A phenylalanine on a β-strand sits among isoleucine and leucine side chains in the target site, forming a greasy patch bordered by charged residues. The target is an ImmA/IrrE family metallo-endopeptidase from Shouchella, possibly just one domain of it, and the binder is a 64-residue minibinder with two helices. All structures and effects described here come from a prediction model and may not reflect real binding.

Target sequence: MRYSTEKETRISHQLKSLGICSASDLSYENLCTVFNIDIHYHDGQSKCIFEDDYALIFLDNRLPYYEQRRVFFHELAHYLYHYGNQRKMPKPLLSLQEEQASYISLYLAMPRHIFEPALLKYESVESLQEVFELPKDMIVDRCNSLKRQRHRKVIQTKLQYKQLKHRRKREYK

Starting binder: QDRLIRRFERAIKFFRRFIKKLEKNSSSSDDSDYDRDKEFIKVLVEAFKELKRELERLKRRRRQ

Backbone model:
Amino acid sequence: MRYSTEKETRISHQLKSLGICSASDLSYENLCTVFNIDIHYHDGQSKCIFEDDYALIFLDNRLPYYEQRRVFFHELAHYLYHYGNQRKMPKPLLSLQEEQASYISLYLAMPRHIFEPALLKYESVESLQEVFELPKDMIVDRCNSLKRQRHRKVIQTKLQYKQLKHRRKREYK
Amino acid sequence: QDRLIRRFERAIKFFRRFIKKLEKNSSSSDDSDYDRDKEFIKVLVEAFKELKRELERLKRRRRQ
């Protein structure tokens, strides 16, 4: 499920337990220390090679910094949450893994315990971009994931209220 | 500085081992995955040379 509350909650809990509690803790320096990662910058396509509990991430030095940040979290998602040899996977399964990496990267780059309070503090996408150092569309995508959860709660509350109303009317008649 | 050089050496050692595994698996394959792996291995070999050049540059600056 693309915007699963369970996966979001698990990732938030894991990051919090590792001392990642503020946007400043999402720096390359801290994340690389926590997850045993080396970064190499090069003038080529970004990639991640990993085995066991170590990863080497090549970041495309030609990208604007916020776009490079997007790519870093995408590669981090592959390292932390994908198993097996992607090179030998059928294309439909590989496509599914890339889709999962995309939404997992949102939860890694903007964890709920950090992002939700930031929404209360900052009133613009531009301010959130500066805080998290991420492209505008990523910020918007993360906001939309939280809006879907709120819409679910509103619908559930309305259904419960409707059910209570029907019960009272039946009793009077 | 010495910590940075050690991290590069660690990355180079890991990367060399990773490429060897890919070359071994590629040579035993008889399908279209072989051509894909061969091209990917070429890309990785060039990235490996980049790492080695950066390490040599770091070592020269330490000597100065």

The patch comprises the target's Ile49, Leu56 and Phe58. The binder's first helix covers Ile49 and Leu56 and forms salt bridges with the target's Asp38 and Glu51. Its second helix runs past the target's His40, Phe58 and Arg87. Each trial mutates the best design so far and is compared with it.

The first trial puts isoleucine in place of Val43, which grazes the target's Lys47, and glycine in place of Ala47, which rests on the target's Phe58. Together, the mutations appear to disfavor binding strongly. The model cannot place the binder with confidence. Glycine may loosen the helix and remove a small packing surface, though isoleucine could share the blame.

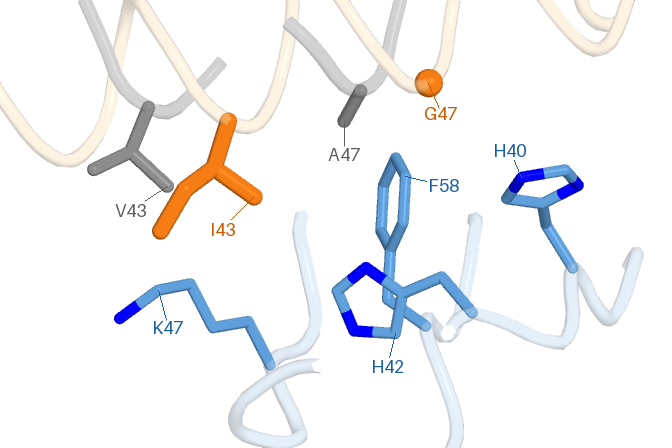
Isoleucine at 43 and glycine at 47 near the target's His40, Lys47 and Phe58, with old side chains gray, new ones orange and target residues blue. Dashes in these pictures mark polar contacts in a single prediction; the text goes by what most predictions agree on, which may be fewer bonds.

Next come tyrosine in place of Phe18, which lies against the target's Ile49, and serine in place of Glu54, which lies against the target's His40. Predicted binding is better, and both are carried forward. Tyr18 keeps the ring contact, Ser54 only brushes His40, and the binder's Leu51 leaves the target's Phe58. These contacts do not explain the gain.

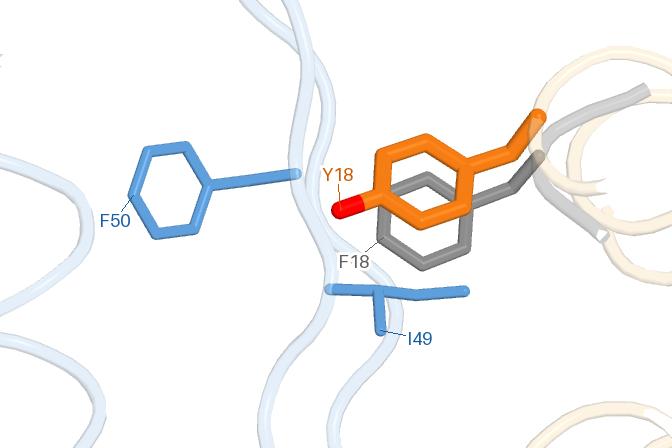
Tyrosine at 18 beside the target's Ile49 and Phe50.

Leucine in place of Phe15 removes a ring touching the target's Ile49, Leu56 and Phe58. The computed effect is favorable, and the mutation stays. Leu15 only skims Leu56 and Phe58, but the binder's Leu44 now reaches Ile49 and its Leu51 returns to Phe58. The smaller side chain probably lets the second helix settle onto the patch.

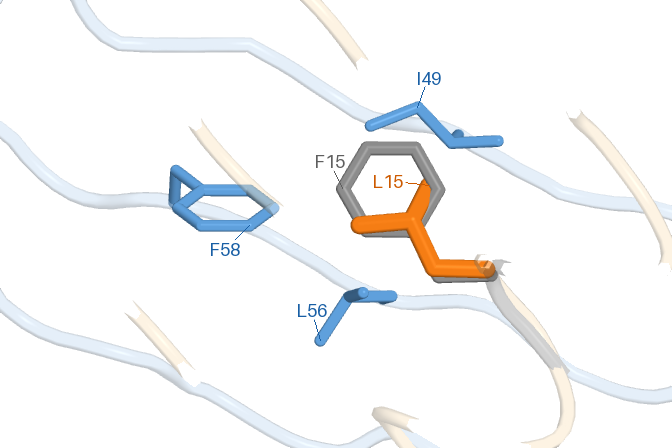
Leucine at 15 with the target's Ile49, Leu56 and Phe58.

Glycine in place of Phe14 removes a side chain nestled among the target's Ile49, Phe50, Glu51, Tyr54 and Leu56. In silico, affinity declines sharply. No reliable binding arrangement emerges, probably because glycine leaves this pocket empty and also destabilizes the helix.

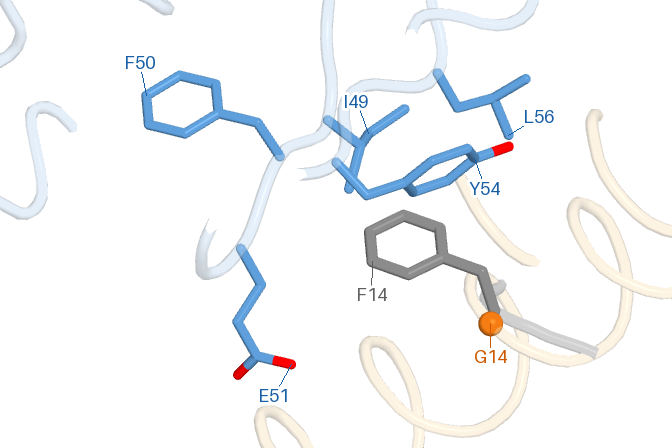
Glycine at 14, overlaid on the earlier pose, with the target's Ile49, Tyr54 and Leu56.

The following trial has glutamate in place of Asp33, which grazes the target's Lys88, and histidine in place of Glu50, which hydrogen-bonds to the target's His42. The pair should make binding little different, and is not kept. Glu33 leans on Lys88, His50 hydrogen-bonds to the backbone of the target's Tyr41, and the binder's Arg7 regains its salt bridge to Asp38. These peripheral polar contacts may be largely interchangeable.

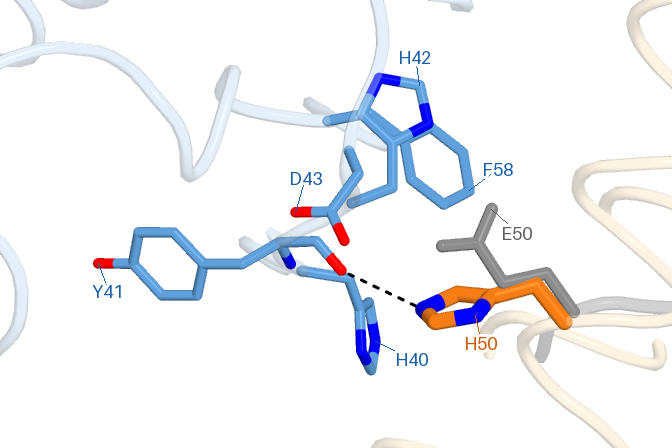
Histidine at 50 near the target's His40, Tyr41 and His42.

Aspartate in place of Ala47 comes with isoleucine in place of Leu51. Both old residues touch the target's Phe58, and Leu51 also meets its His40. The combination appears to disfavor binding heavily. The binder shifts, and neither new residue holds a lasting contact. Burying a charge against an aromatic ring is probably costly, although aspartate is not tested alone.

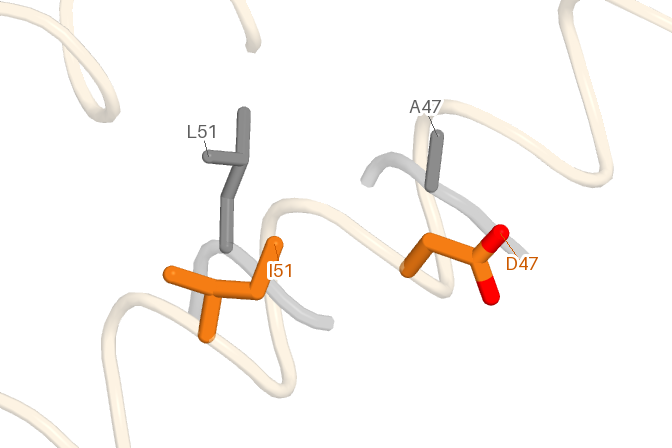
Aspartate at 47 and isoleucine at 51, with the old binder overlaid on the new pose.

Lysine in place of Phe14, the pocket residue, is paired with glutamine in place of Ser29, a loop residue with no regular target contact. Modelled binding is far worse. The binder finds no convincing position. A flexible, charged side chain in a mostly nonpolar pocket is the likelier cause.

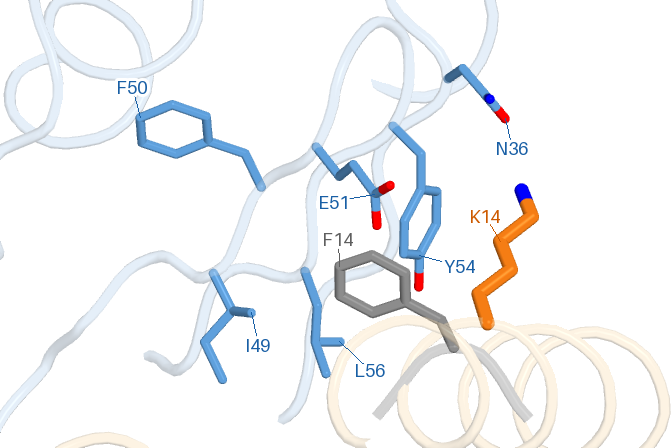
Lysine at 14 among the target's Ile49, Glu51, Tyr54 and Leu56.

Another trial places glutamine in place of Ala11, which touches the target's Leu56, and methionine in place of Leu44, which touches the target's Ile49. The predicted effect is favorable, and both are carried forward. Gln11 spans the target's Leu56 and Asp38, while Met44 and Leu15 settle against its Phe58. The binder's Glu50 loses its hydrogen bond to His42, and its Arg36 approaches the like-charged target Lys91. Glutamine plausibly suits the border between greasy and polar surface, and flexible methionine can mold to a ring, but their contributions cannot be separated.

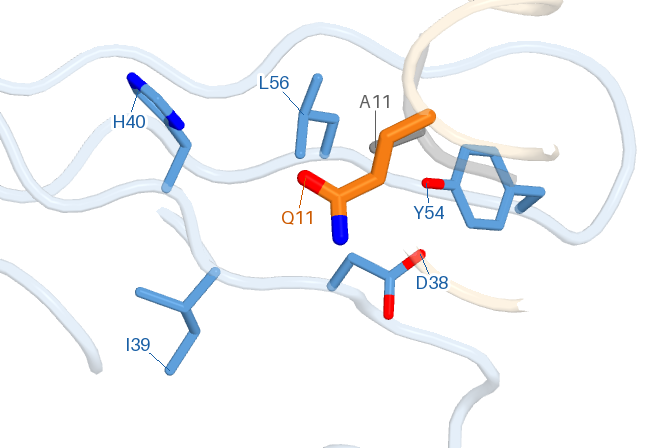
Glutamine at 11 with the target's Asp38 and Leu56.

Aspartate in place of Leu22, which brushes the target's Arg87, is combined with phenylalanine in place of Ala47, now lying against the target's His40 and Phe58. Computed affinity falls steeply. Asp22 gains a salt bridge to Arg87 and a hydrogen bond to the target's Asn85, but the binder moves, and Phe47 retains only His40. The ring may be too bulky for the space alanine occupies.

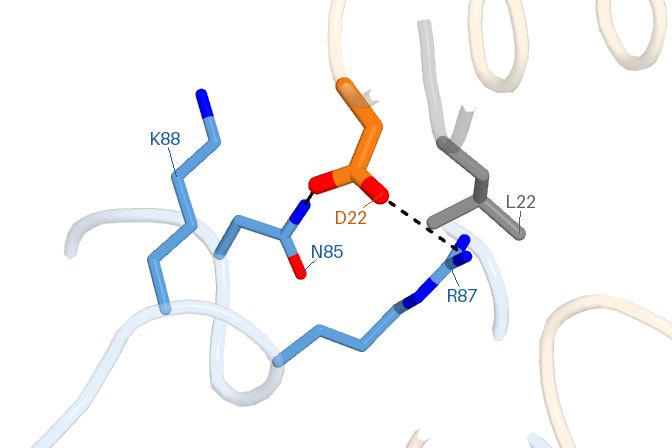
Aspartate at 22 near the target's Asn85, Arg87 and Lys88, with the old binder overlaid on the new pose.

Glutamate in place of Ser32 alters a position that has no consistent target contact. It should leave binding about the same, and is not kept. Glu32 just reaches the target's Lys91, and such a glancing, probably exposed pairing of charges seems to be worth little.

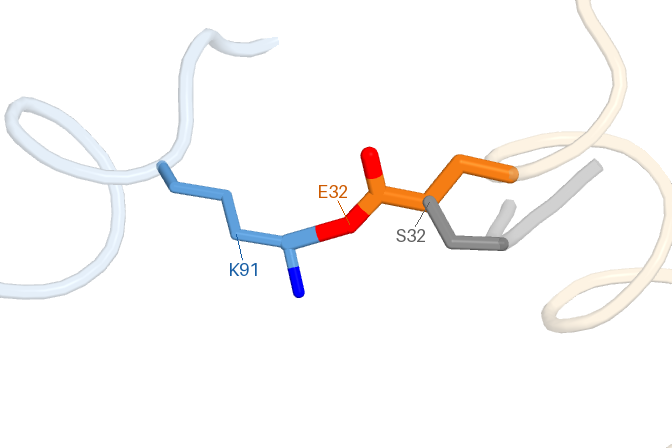
Glutamate at 32 near the target's Lys91.

Tyrosine in place of Phe48 and arginine in place of Lys49 change two binder residues that stay clear of the target. The pair appears to be binding-neutral and is set aside. Neither new residue engages the target, and both resemble what they replace.

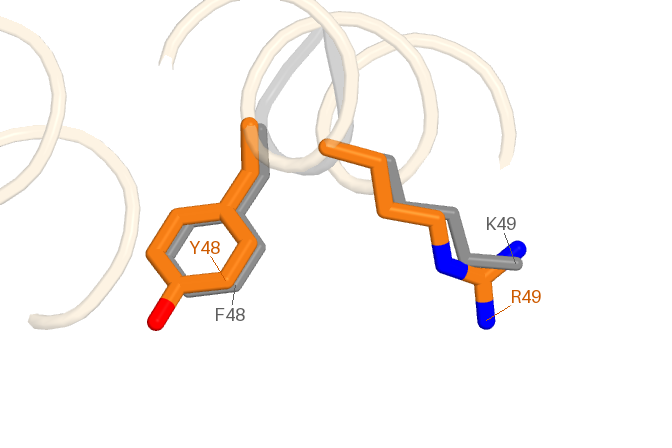
Tyrosine at 48 and arginine at 49 of the binder.

Valine in place of Phe14, in the pocket, accompanies methionine in place of Lys21, which forms a salt bridge with the target's Glu51. Predicted binding is much worse. Val14 touches only the target's Ile49 and Tyr54, the Lys21 bridge is gone, and the binder's Arg10 loses its bonds to Asn36 and Asp38. An underfilled pocket and lost polar contacts may both contribute.

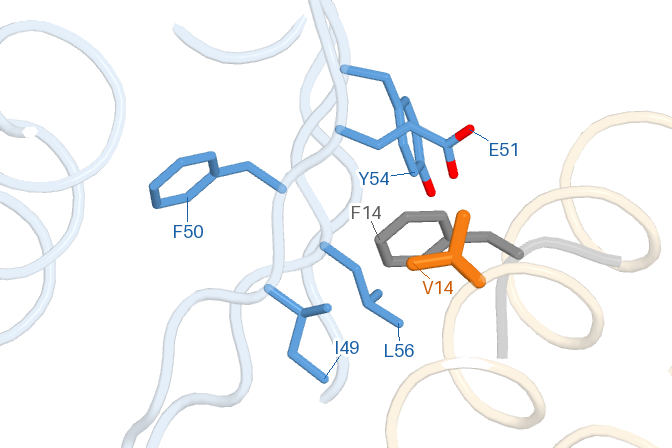
Valine at 14 with the target's Ile49, Tyr54 and Leu56.

Tyrosine in place of Arg7, which pairs with the target's Asp38, is tried with tyrosine in place of Phe14, the ring in the pocket. The modelled effect is strongly unfavorable. The binder's placement becomes uncertain. The missing salt bridge, an ill-fitting hydroxyl or both could be responsible.

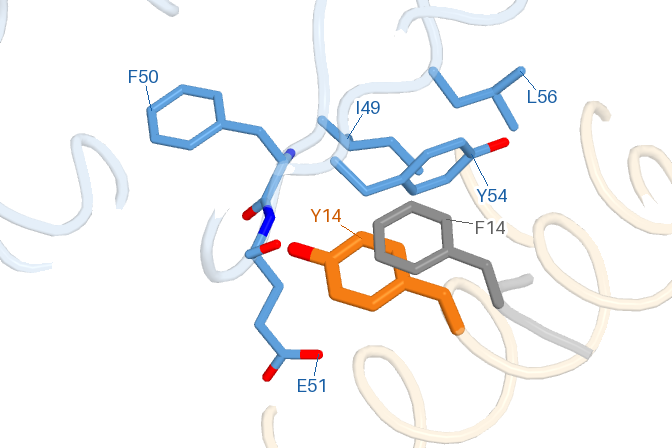
Tyrosine at 14, overlaid on the earlier pose, with the target's Ile49, Glu51 and Tyr54.

Leucine in place of Phe14 swaps the pocket's ring for a branched nonpolar side chain. In silico, affinity declines. Leu14 keeps the old neighbors except the target's Leu56. The binder's Arg10 trades the target's Asn36 and Asp38 for Asp53, and its Lys21 lets go of Glu51. Hydrophobicity alone seems insufficient, and the ring's reach and shape probably matter.

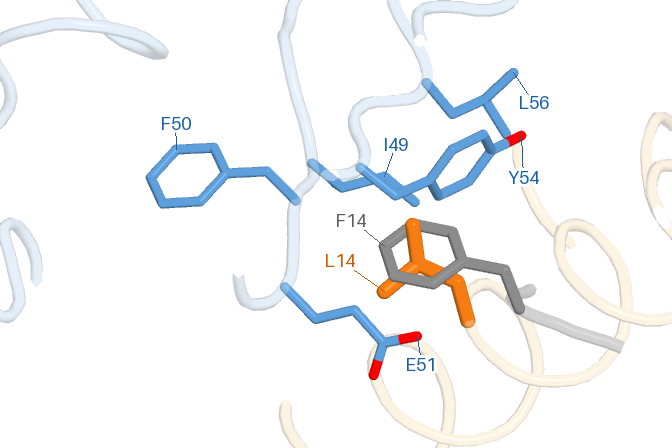
Leucine at 14 among the target's Ile49, Phe50, Tyr54 and Leu56.

Tyrosine in place of Phe14 returns to the pocket, this time with alanine in place of Val43, which now rests on the target's Phe58. The pair should make binding far weaker. The binder shifts and Ala43 loses touch with the target. Tyr14 hydrogen-bonds to the backbone of the target's Glu51 but gives up Phe50 and Leu56. Its hydroxyl may pull the ring out of position, though tyrosine is never tested here alone.

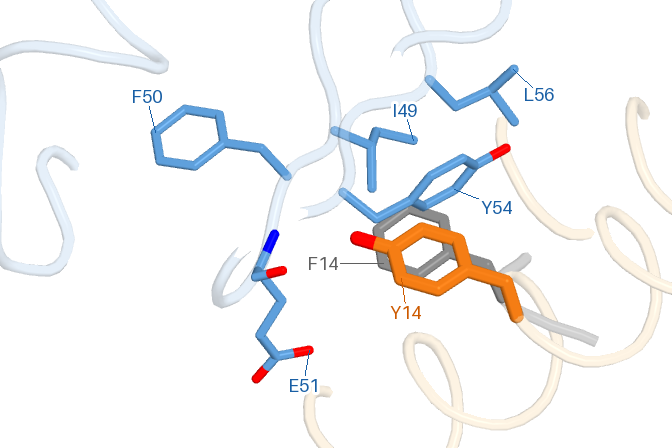
Tyrosine at 14 with the target's Ile49, Glu51 and Tyr54.

Phenylalanine in place of Ala47 enlarges the residue facing the target's His40 and Phe58. Taken on its own, it appears to disfavor binding strongly. The binder is displaced again, Phe47 touches only His40, and the binder's Arg10 loses Asn36, Asp38 and Tyr54. The ring probably props the helix away, which could by itself account for the earlier result with Asp22.

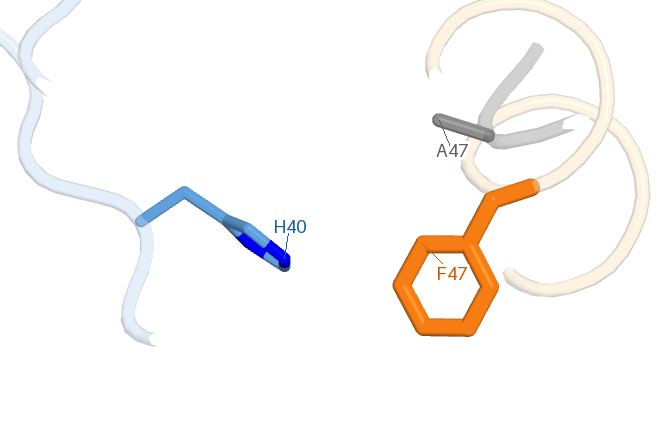
Phenylalanine at 47 beside the target's His40, with the old binder overlaid on the new pose.

Leucine in place of Phe14, in the pocket, is combined with glutamate in place of Arg36, which sits near the target's Lys91. Computed binding is worse. Glu36 removes the meeting of like charges but finds no stable partner, and Leu14 misses the target's Glu51 and Leu56. The charge reversal does not seem to make up for the missing ring.

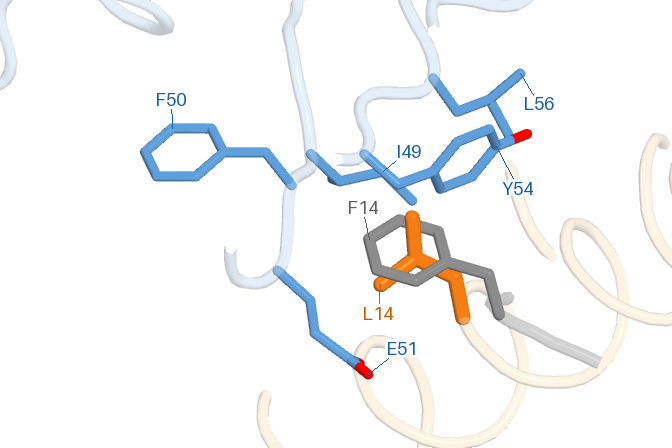
Leucine at 14 with the target's Ile49, Phe50 and Tyr54.

The best design overall comes from the eighth trial and carries Gln11, Leu15, Tyr18, Met44 and Ser54. It is predicted to bind far better than the start, with a confidently modelled interface.

Final binder: QDRLIRRFERQIKFLRRYIKKLEKNSSSSDDSDYDRDKEFIKVMVEAFKELKRSLERLKRRRRQ

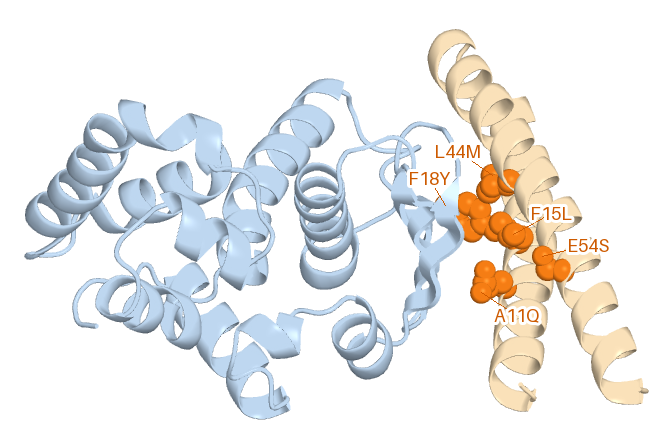
The final complex, with the target pale blue, the binder pale orange and side chains that differ from the start as orange spheres.

The predictions favor a binder anchored by phenylalanine at position 14, in the pocket lined by the target's Ile49, Phe50, Glu51, Tyr54 and Leu56. Every variant that replaces it does worse, with leucine the least damaging. They also favor alanine at 47, facing the target's His40 and Phe58. Phenylalanine there is disfavored, as are pairs of mutations that put glycine or aspartate there.

Between these points, the target's greasy patch prefers fit to bulk. Leucine does better than phenylalanine at binder position 15, and Tyr18, Phe40, Val43 and Met44 complete the nonpolar cover, with Gln11 at its polar edge. Around the rim, the favored design sets Arg7 and Arg10 against the target's Asp38, Arg17 and Lys21 against its Glu51, and Asp37 against its Arg87, though none of these bridges is tested alone. Added charges near the target's Lys88 and Lys91 bring no clear predicted gain, and new polar contacts do not appear to compensate for disturbing the packing at 14 or 47.